# Mutating a minibinder against a soluble lytic transglycosylase

Target, the SLT domain of a Bradyrhizobium soluble lytic transglycosylase: MKRLISALAAASVIATTMPAFAGSGLHELINSAADQHGLAPSLVHAVIRVESNYNCRLTGRAGERGIMQVKPATARSVGVTGDLYDCSTGLRAGLRYLRIAISRGGVGCAGISLYQRGVYGRPVCTAYGRKVLRAANLRSSGAAETGRQPEQPRLHSTPR

Starting 80-residue binder: MSELSEEVFQAALEAFREEFLESAESSESEEKRRRLAVGMLILLTALEAVESGEIKSKEDVEEMARAFLEMVREYKEEQQ

Modelled complex:
Amino acid sequence: MKRLISALAAASVIATTMPAFAGSGLHELINSAADQHGLAPSLVHAVIRVESNYNCRLTGRAGERGIMQVKPATARSVGVTGDLYDCSTGLRAGLRYLRIAISRGGVGCAGISLYQRGVYGRPVCTAYGRKVLRAANLRSSGAAETGRQPEQPRLHSTPR
Amino acid sequence: MSELSEEVFQAALEAFREEFLESAESSESEEKRRRLAVGMLILLTALEAVESGEIKSKEDVEEMARAFLEMVREYKEEQQ
Repeated sequence: MKRLISALAAASVIATTMPAFAGSGLHELINSAADQHGLAPSLVHAVIRVESNYNCRLTGRAGERGIMQVKPATARSVGVTGDLYDCSTGLRAGLRYLRIAISRGGVGCAGISLYQRGVYGRPVCTAYGRKVLRAANLRSSGAAETGRQPEQPRLHSTPR
Repeated sequence: MSELSEEVFQAALEAFREEFLESAESSESEEKRRRLAVGMLILLTALEAVESGEIKSKEDVEEMARAFLEMVREYKEEQQ
């Protein structure tokens, strides 16, 4: 359990500044939940930004729900049956699923990409994983735009 | 407390052994490794949910396993 966290690297950096509605309470909830799941807060915030931009009430086109855009079947597969539009419940489901993705594919692009592709898939680096890593690196370094890759849009569908 | 966790742990291990390890009899070794790896990760998640109080019974663990097997079937259908 704890070993997977260590592999994520200690490059996590606190806090991105976000719009007023997100509030510090939600960010504290996210940081606490990330720590409880042994995931770097910077990675978790990057996934959340990509998935919902911190909107706990978001419904995706394929029925994904909440802050981490988890489908009900996915939530059940990780032992969560509550209301996925509740920020805390959605975080718990998404972080359990993300942890499985990272455990299977590693903390890099391929493992992150499994969150969108489905954790039973093959670990393959996709544009989704690159997008999340860019968001995480911007939070961590503050100035690292050097990771600009020519990934282009097609990533409008929400992850699974 | 920890005794209840051990009982549910044994039930979860038994349920996941049958659901995931029997599929290891498949002729495709990549699929066998994948089922084993993912099954173990789901089992670890179940144990955590038991300790948190979200899962309280063997039936809850079996429902987790069924939900995941449905996702596996959907994935395989997409691959044709």

The site spans the target's helical residues A73, R76–V78, R96, I100, S103 and R104 and its loop residues G79–T81 and V119–R122. The binder meets it mainly through helices 2 and 3. Residues are the binder's unless assigned to the target.

All structures and effects on binding here are computed, not measured. Each step mutates the baseline, the best design so far.

## Step 1: A15L/A67G/Y75H

Q: Does A15L/A67G/Y75H compromise predicted binding relative to the baseline?

A: Yes, it does. In helix 3, A67 packs against target R76 and S77, which glycine only grazes. H75 keeps tyrosine's contact with target Y120 but loses target G121. These losses may outweigh new contacts, including a salt bridge from E70 to target R76. Position 15 stays off the interface.

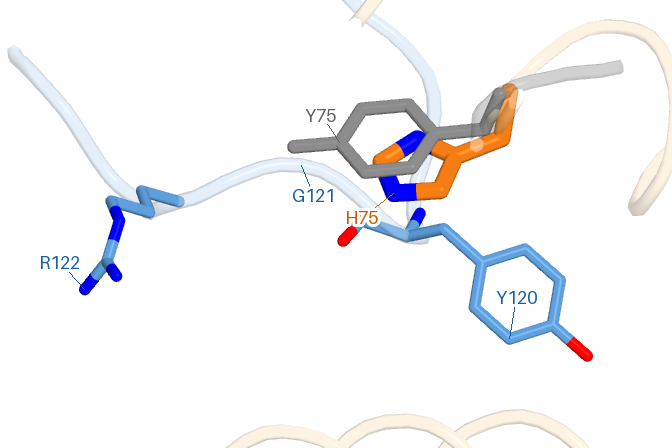
Y75H near target Y120, G121 and R122, with the old side chain gray, the new one orange and target residues blue. The close-ups each come from a single predicted structure, whose polar contacts are dashed; the text goes by what most predictions agree on, which may be fewer bonds.

## Step 2: E28D/M64F/F68Y

Q: Can you tell me if E28D/M64F/F68Y compromises binding?

A: Yes, predicted binding is compromised. In helix 3, flexible M64 lies against target V78 and G79, whereas the stiffer phenylalanine merely brushes target R76 and S77, suggesting a poorer fit. Position 68 remains marginal, and loop position 28 makes no lasting contact.

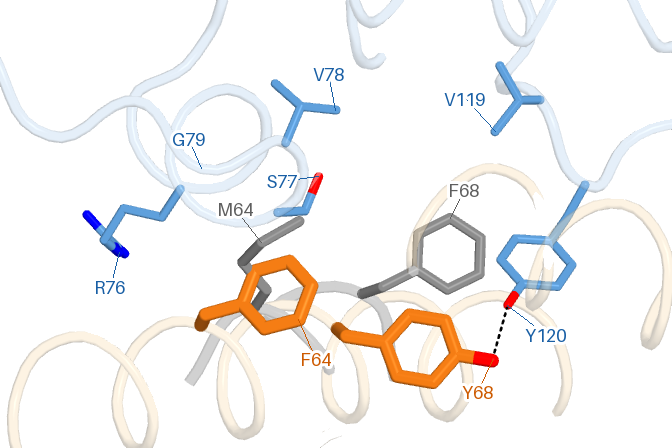
M64F and F68Y with target R76–G79 and Y120.

## Step 3: E31D/R34T/E48Q

Q: Does the E31D/R34T/E48Q variant represent an improvement in predicted binding?

A: No, a large regression, with no reliable placement on the target. In baseline helix 2, R34 packs on target Y120 and hydrogen-bonds to its backbone, E48 pairs with target R99, and E31 is peripheral. Threonine's short reach or glutamine's missing charge could be responsible.

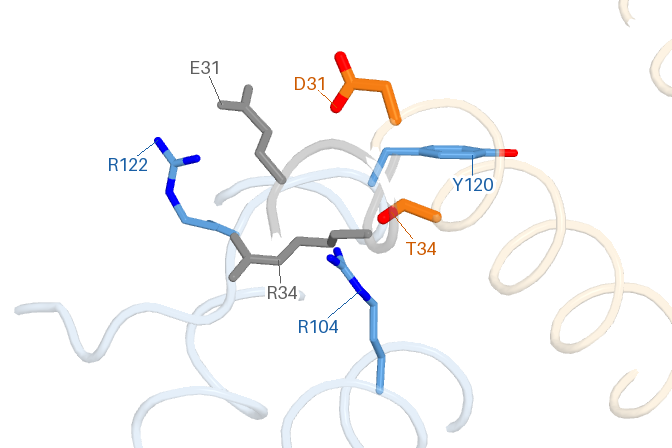
R34T and E31D near target R104, Y120 and R122.

## Step 4: R34E/L41I/I55M

Q: What's R34E/L41I/I55M likely to do to binding?

A: Likely diminish it, and the modelled binder sits differently. Glutamate might seem suited to target R104 and R122, yet E34 holds no contact. In helix 2, I41 meets target R104 instead of target I100 and S103, while loop residue M55 reaches target H37.

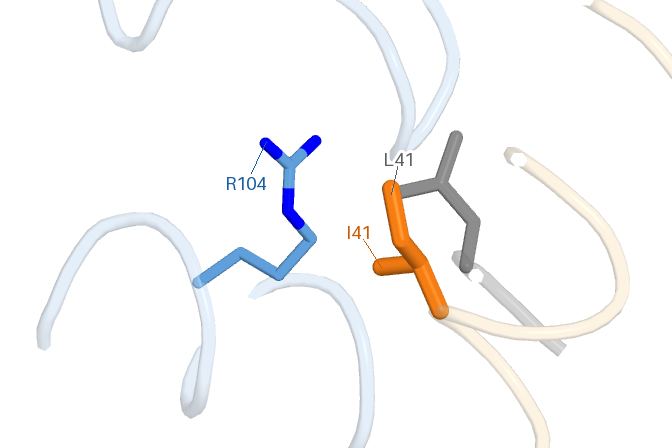
L41I beside target R104, with the old binder laid onto the new pose.

## Step 5: L41Y/A49Y/A67S

Q: Does L41Y/A49Y/A67S compromise predicted binding?

A: Yes, severely, and no dependable pose emerges. Tyrosines may crowd helix 2 where L41 meets target I100 and S103 and where A49 skims target R96. Serine also adds polarity against target R76 and S77.

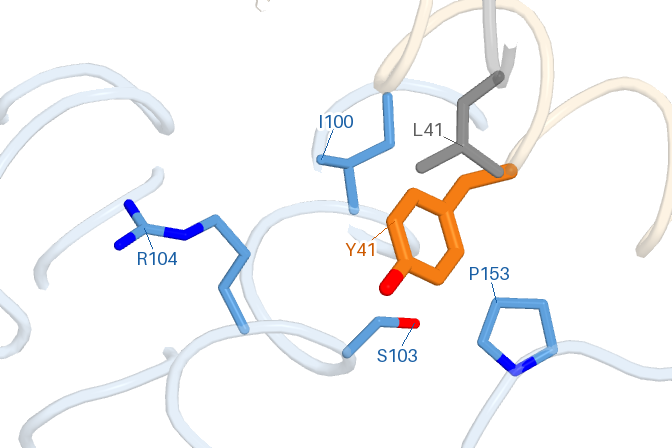
L41Y with target I100, S103 and R104.

## Step 6: E30K/E48I/E54Y

Q: Can you tell me if E30K/E48I/E54Y compromises binding?

A: Yes, predicted binding falls sharply and the placement becomes uncertain. E48 and loop residue E54 form salt bridges with target R99 and target R92/R96, respectively, which neutral replacements cannot do. K30 also brings positive charge near target R122.

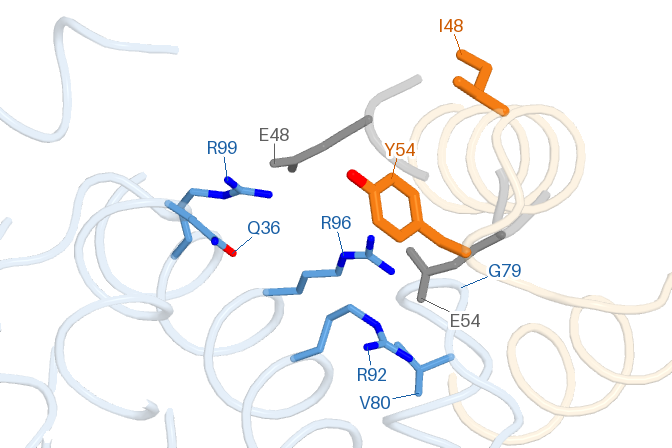
E54Y and E48I, overlaid on the earlier pose, near target R92, R96 and R99.

## Step 7: M64H/R66E

Q: Does the M64H/R66E variant improve predicted binding?

A: No, it is a major regression without a trustworthy pose. Polar histidine replaces the methionine resting on target V78 and G79, while neighboring R66 has no stable target contact to lose. The two effects cannot be separated.

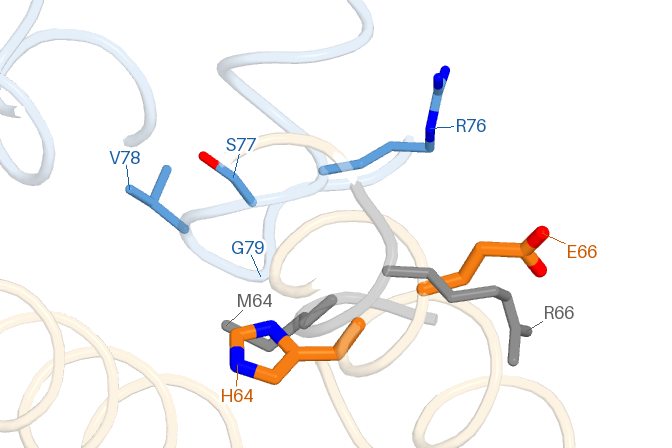
M64H and R66E near target R76–G79.

## Step 8: R35Q/E48L/V72K

Q: What's R35Q/E48L/V72K likely to do to binding?

A: Likely diminish it greatly, leaving the pose unresolved. R35 and V72 pack on target Y120 from helices 2 and 3, and charged lysine may suit that ring less than valine does. Leucine cannot keep E48's salt bridge to target R99.

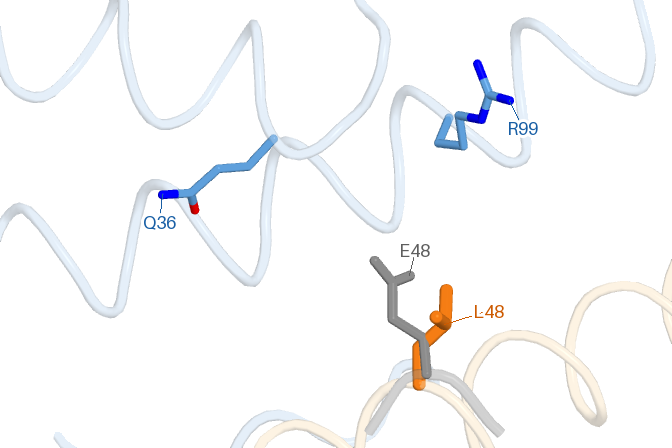
E48L beside target Q36 and R99.

## Step 9: R34M/V38Q/E48Y

Q: Does R34M/V38Q/E48Y compromise predicted binding?

A: Yes, badly, with no convincing placement. Methionine lacks R34's hydrogen-bonding group, glutamine adds polarity where V38 packs against target R104 and Y120, and position 48 again loses its charge. Any of these could contribute.

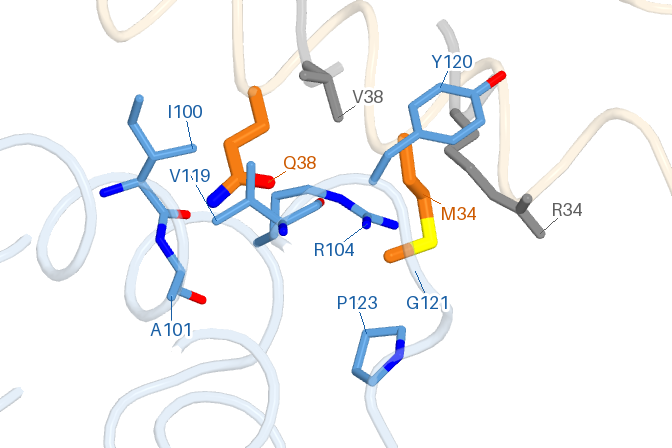
V38Q and R34M, overlaid on the earlier pose, near target I100, R104 and Y120.

## Step 10: A49D/E51L/M71V

Q: Can you tell me if A49D/E51L/M71V compromises binding?

A: Yes, the predicted loss is large and the pose unreliable. Valine shortens the helix 3 side chain lying on target S77. In helix 2, A49 only skims target R96 and E51 has no lasting contact, so the contacts identify no clear cause.

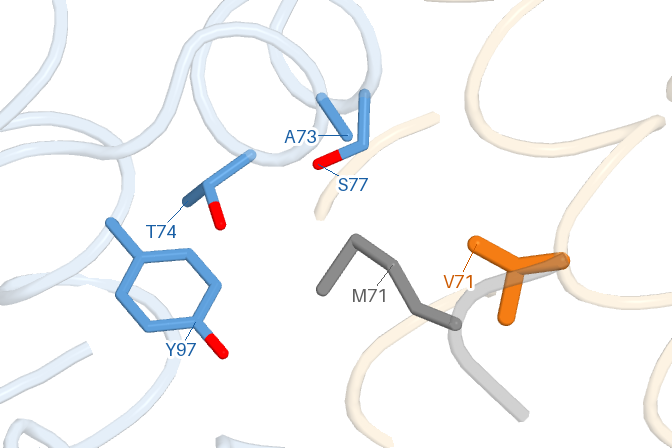
M71V, overlaid on the earlier pose, near target A73, S77 and Y97.

## Step 11: A49D/M64H

Q: Does the A49D/M64H variant improve predicted binding?

A: No, it regresses steeply and finds no secure placement. Aspartate near target R96 looks chemically reasonable, but here it comes with replacing the methionine on target V78 and G79. The contacts leave the result unexplained.

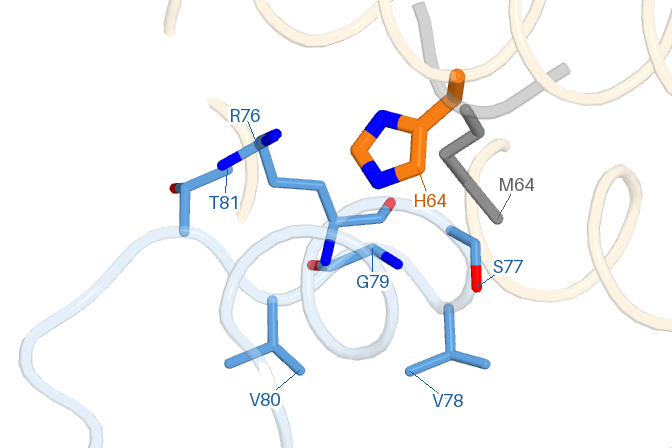
M64H with target R76–T81.

## Step 12: E31D/E63K/A67K

Q: What's E31D/E63K/A67K likely to do to binding?

A: Likely weaken it greatly, with no credible pose. Both helix 3 lysines bring positive charge toward target R76, and one replaces a small, closely packed alanine, so repulsion and crowding are plausible. E31 only brushes target Y120.

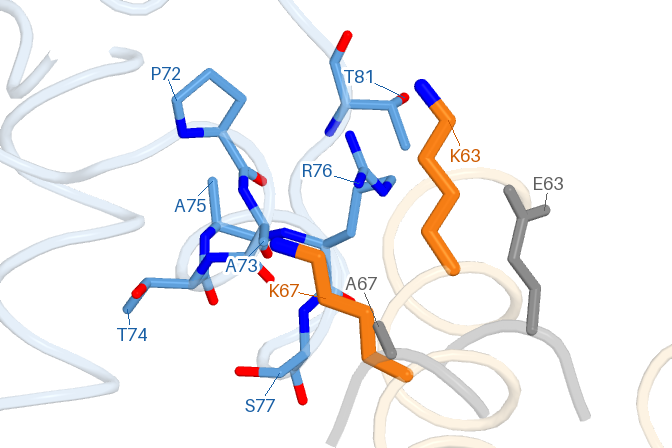
A67K and E63K, overlaid on the earlier pose, near target A73, R76 and S77.

## Step 13: L41M/T45I

Q: Does L41M/T45I compromise predicted binding?

A: No, it's an improvement, and it becomes the baseline. In helix 2, M41 keeps target I100 and trades target S103 for R99. I45 retains threonine's contacts with target V78 and R96 and adds target I100. Together they probably cover this nonpolar patch better.

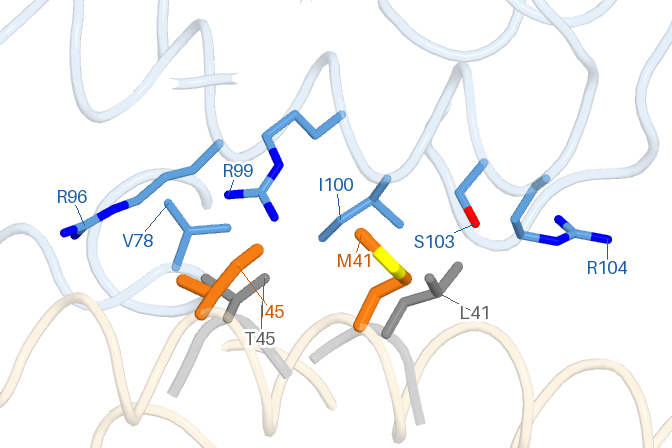
T45I and L41M with target V78, R96, R99 and I100.

## Step 14: M64H/M71T

Q: Can you tell me if M64H/M71T compromises binding?

A: Yes, predicted binding drops heavily and the pose is uncertain. In this baseline, M64 covers target S77–G79 and M71 meets target S77 and Y97. Making both polar may sacrifice packing without compensation in this setting.

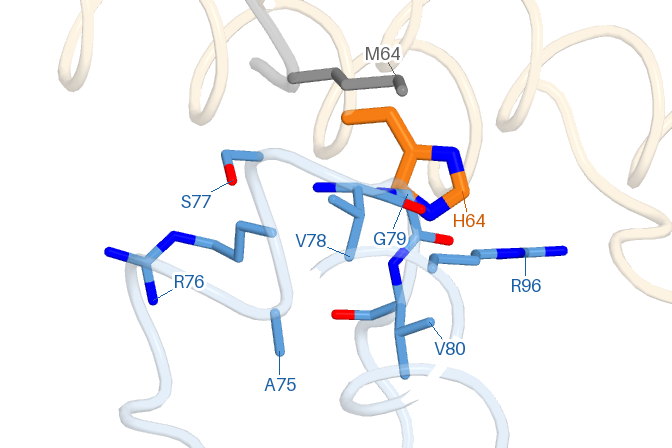
M64H, overlaid on the earlier pose, near target R76–G79.

## Step 15: M64H/A67G/M71T

Q: Does the M64H/A67G/M71T variant improve predicted binding?

A: No, it is a large regression despite new hydrogen bonds. H64 bonds to the backbone of target R76 and S77, and T71 bonds to target Y120. However, position 64 loses target V78 and G79, and G67 makes only glancing contact, which may offset those gains.

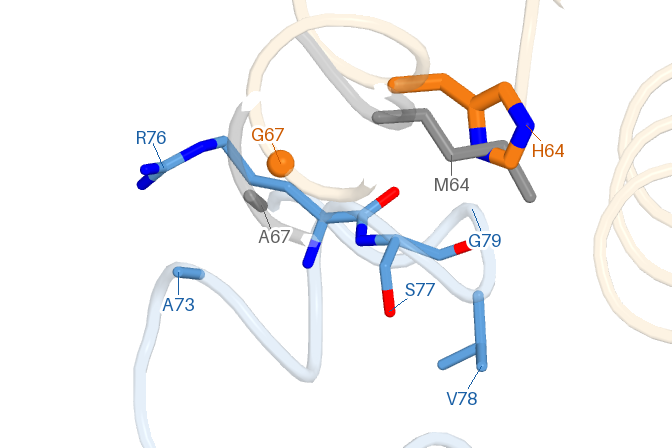
M64H and A67G near target R76–G79, with the old binder laid onto the new pose.

## Step 16: A49D/F68Y/M71T

Q: What's A49D/F68Y/M71T likely to do to binding?

A: Likely enhance it, and all three mutations join the baseline. D49 turns a faint contact into salt bridges with target R92 and R96. Y68 moves from target S77 to Y120. T71 leaves target S77 and Y97 to pack on target A73 and Y120, hydrogen-bonding to the latter. Each mutation has appeared in a losing variant, so the benefit seems to depend on context.

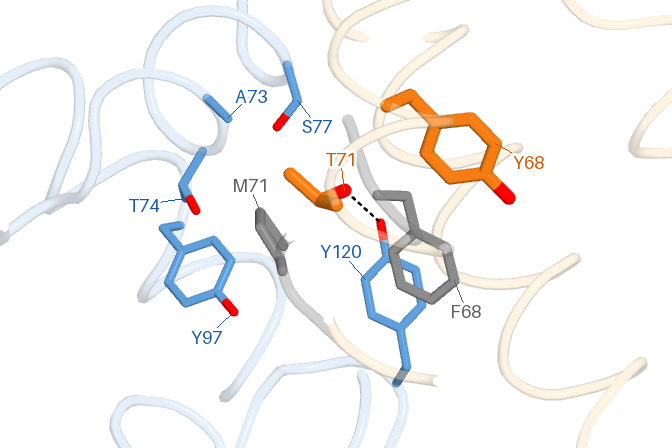
M71T and F68Y with target A73, S77, Y97 and Y120.

## Step 17: E6D/A46L/M64H

Q: Does E6D/A46L/M64H compromise predicted binding?

A: No, it improves it, and all three are kept. H64 retains target G79, gives up target V78 and hydrogen-bonds to the backbone of target R76. In helix 2, L46 lightly touches target V78 and G79, while D6 in helix 1 stays off the interface. Every earlier M64H variant lost ground, so histidine may need these new surroundings, though the contacts do not establish why.

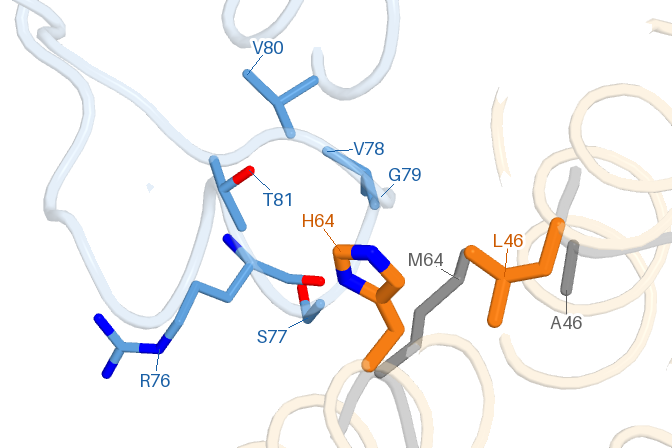
M64H and A46L with target R76–G79.

## The final design

Step 17 gives the best design, with a confidently modelled interface and far better predicted binding than the start. It carries E6D/L41M/T45I/A46L/A49D/M64H/F68Y/M71T.

Final sequence: MSELSDEVFQAALEAFREEFLESAESSESEEKRRRLAVGMMILLILLEDVESGEIKSKEDVEEHARAYLETVREYKEEQQ

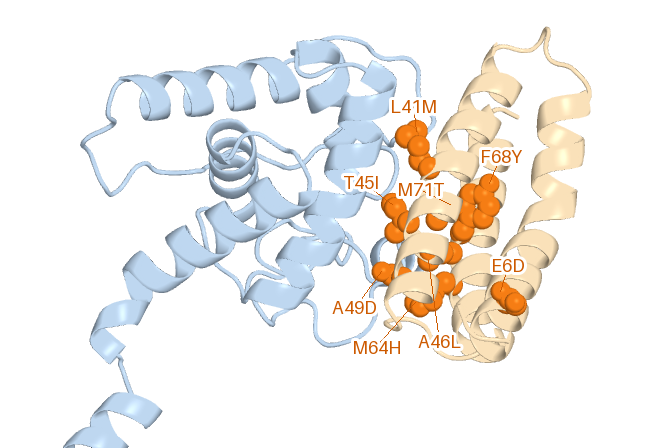
The final complex, with the target pale blue, the binder pale orange and side chains that differ from the start as orange spheres.

## What this target wants

No mutation is tested alone, so these preferences describe combinations.

On helix 2, the predictions favor nonpolar V38, M41, I42 and I45 around target I100, with acidic D49 facing target R96. Around target Y120, they favor packing by R35, V38, V72 and Y75, plus hydrogen bonds from R34 and T71. Along target R76–G79, they favor small A67, aromatic Y68 and, in the final context, hydrogen-bonding H64.

They disfavor combinations that put lysines near target R76, glycine at 67, or tyrosines at 41 and 49. Every variant replacing R34 or E48 also fares worse, although E48's salt bridge is not among the final contacts.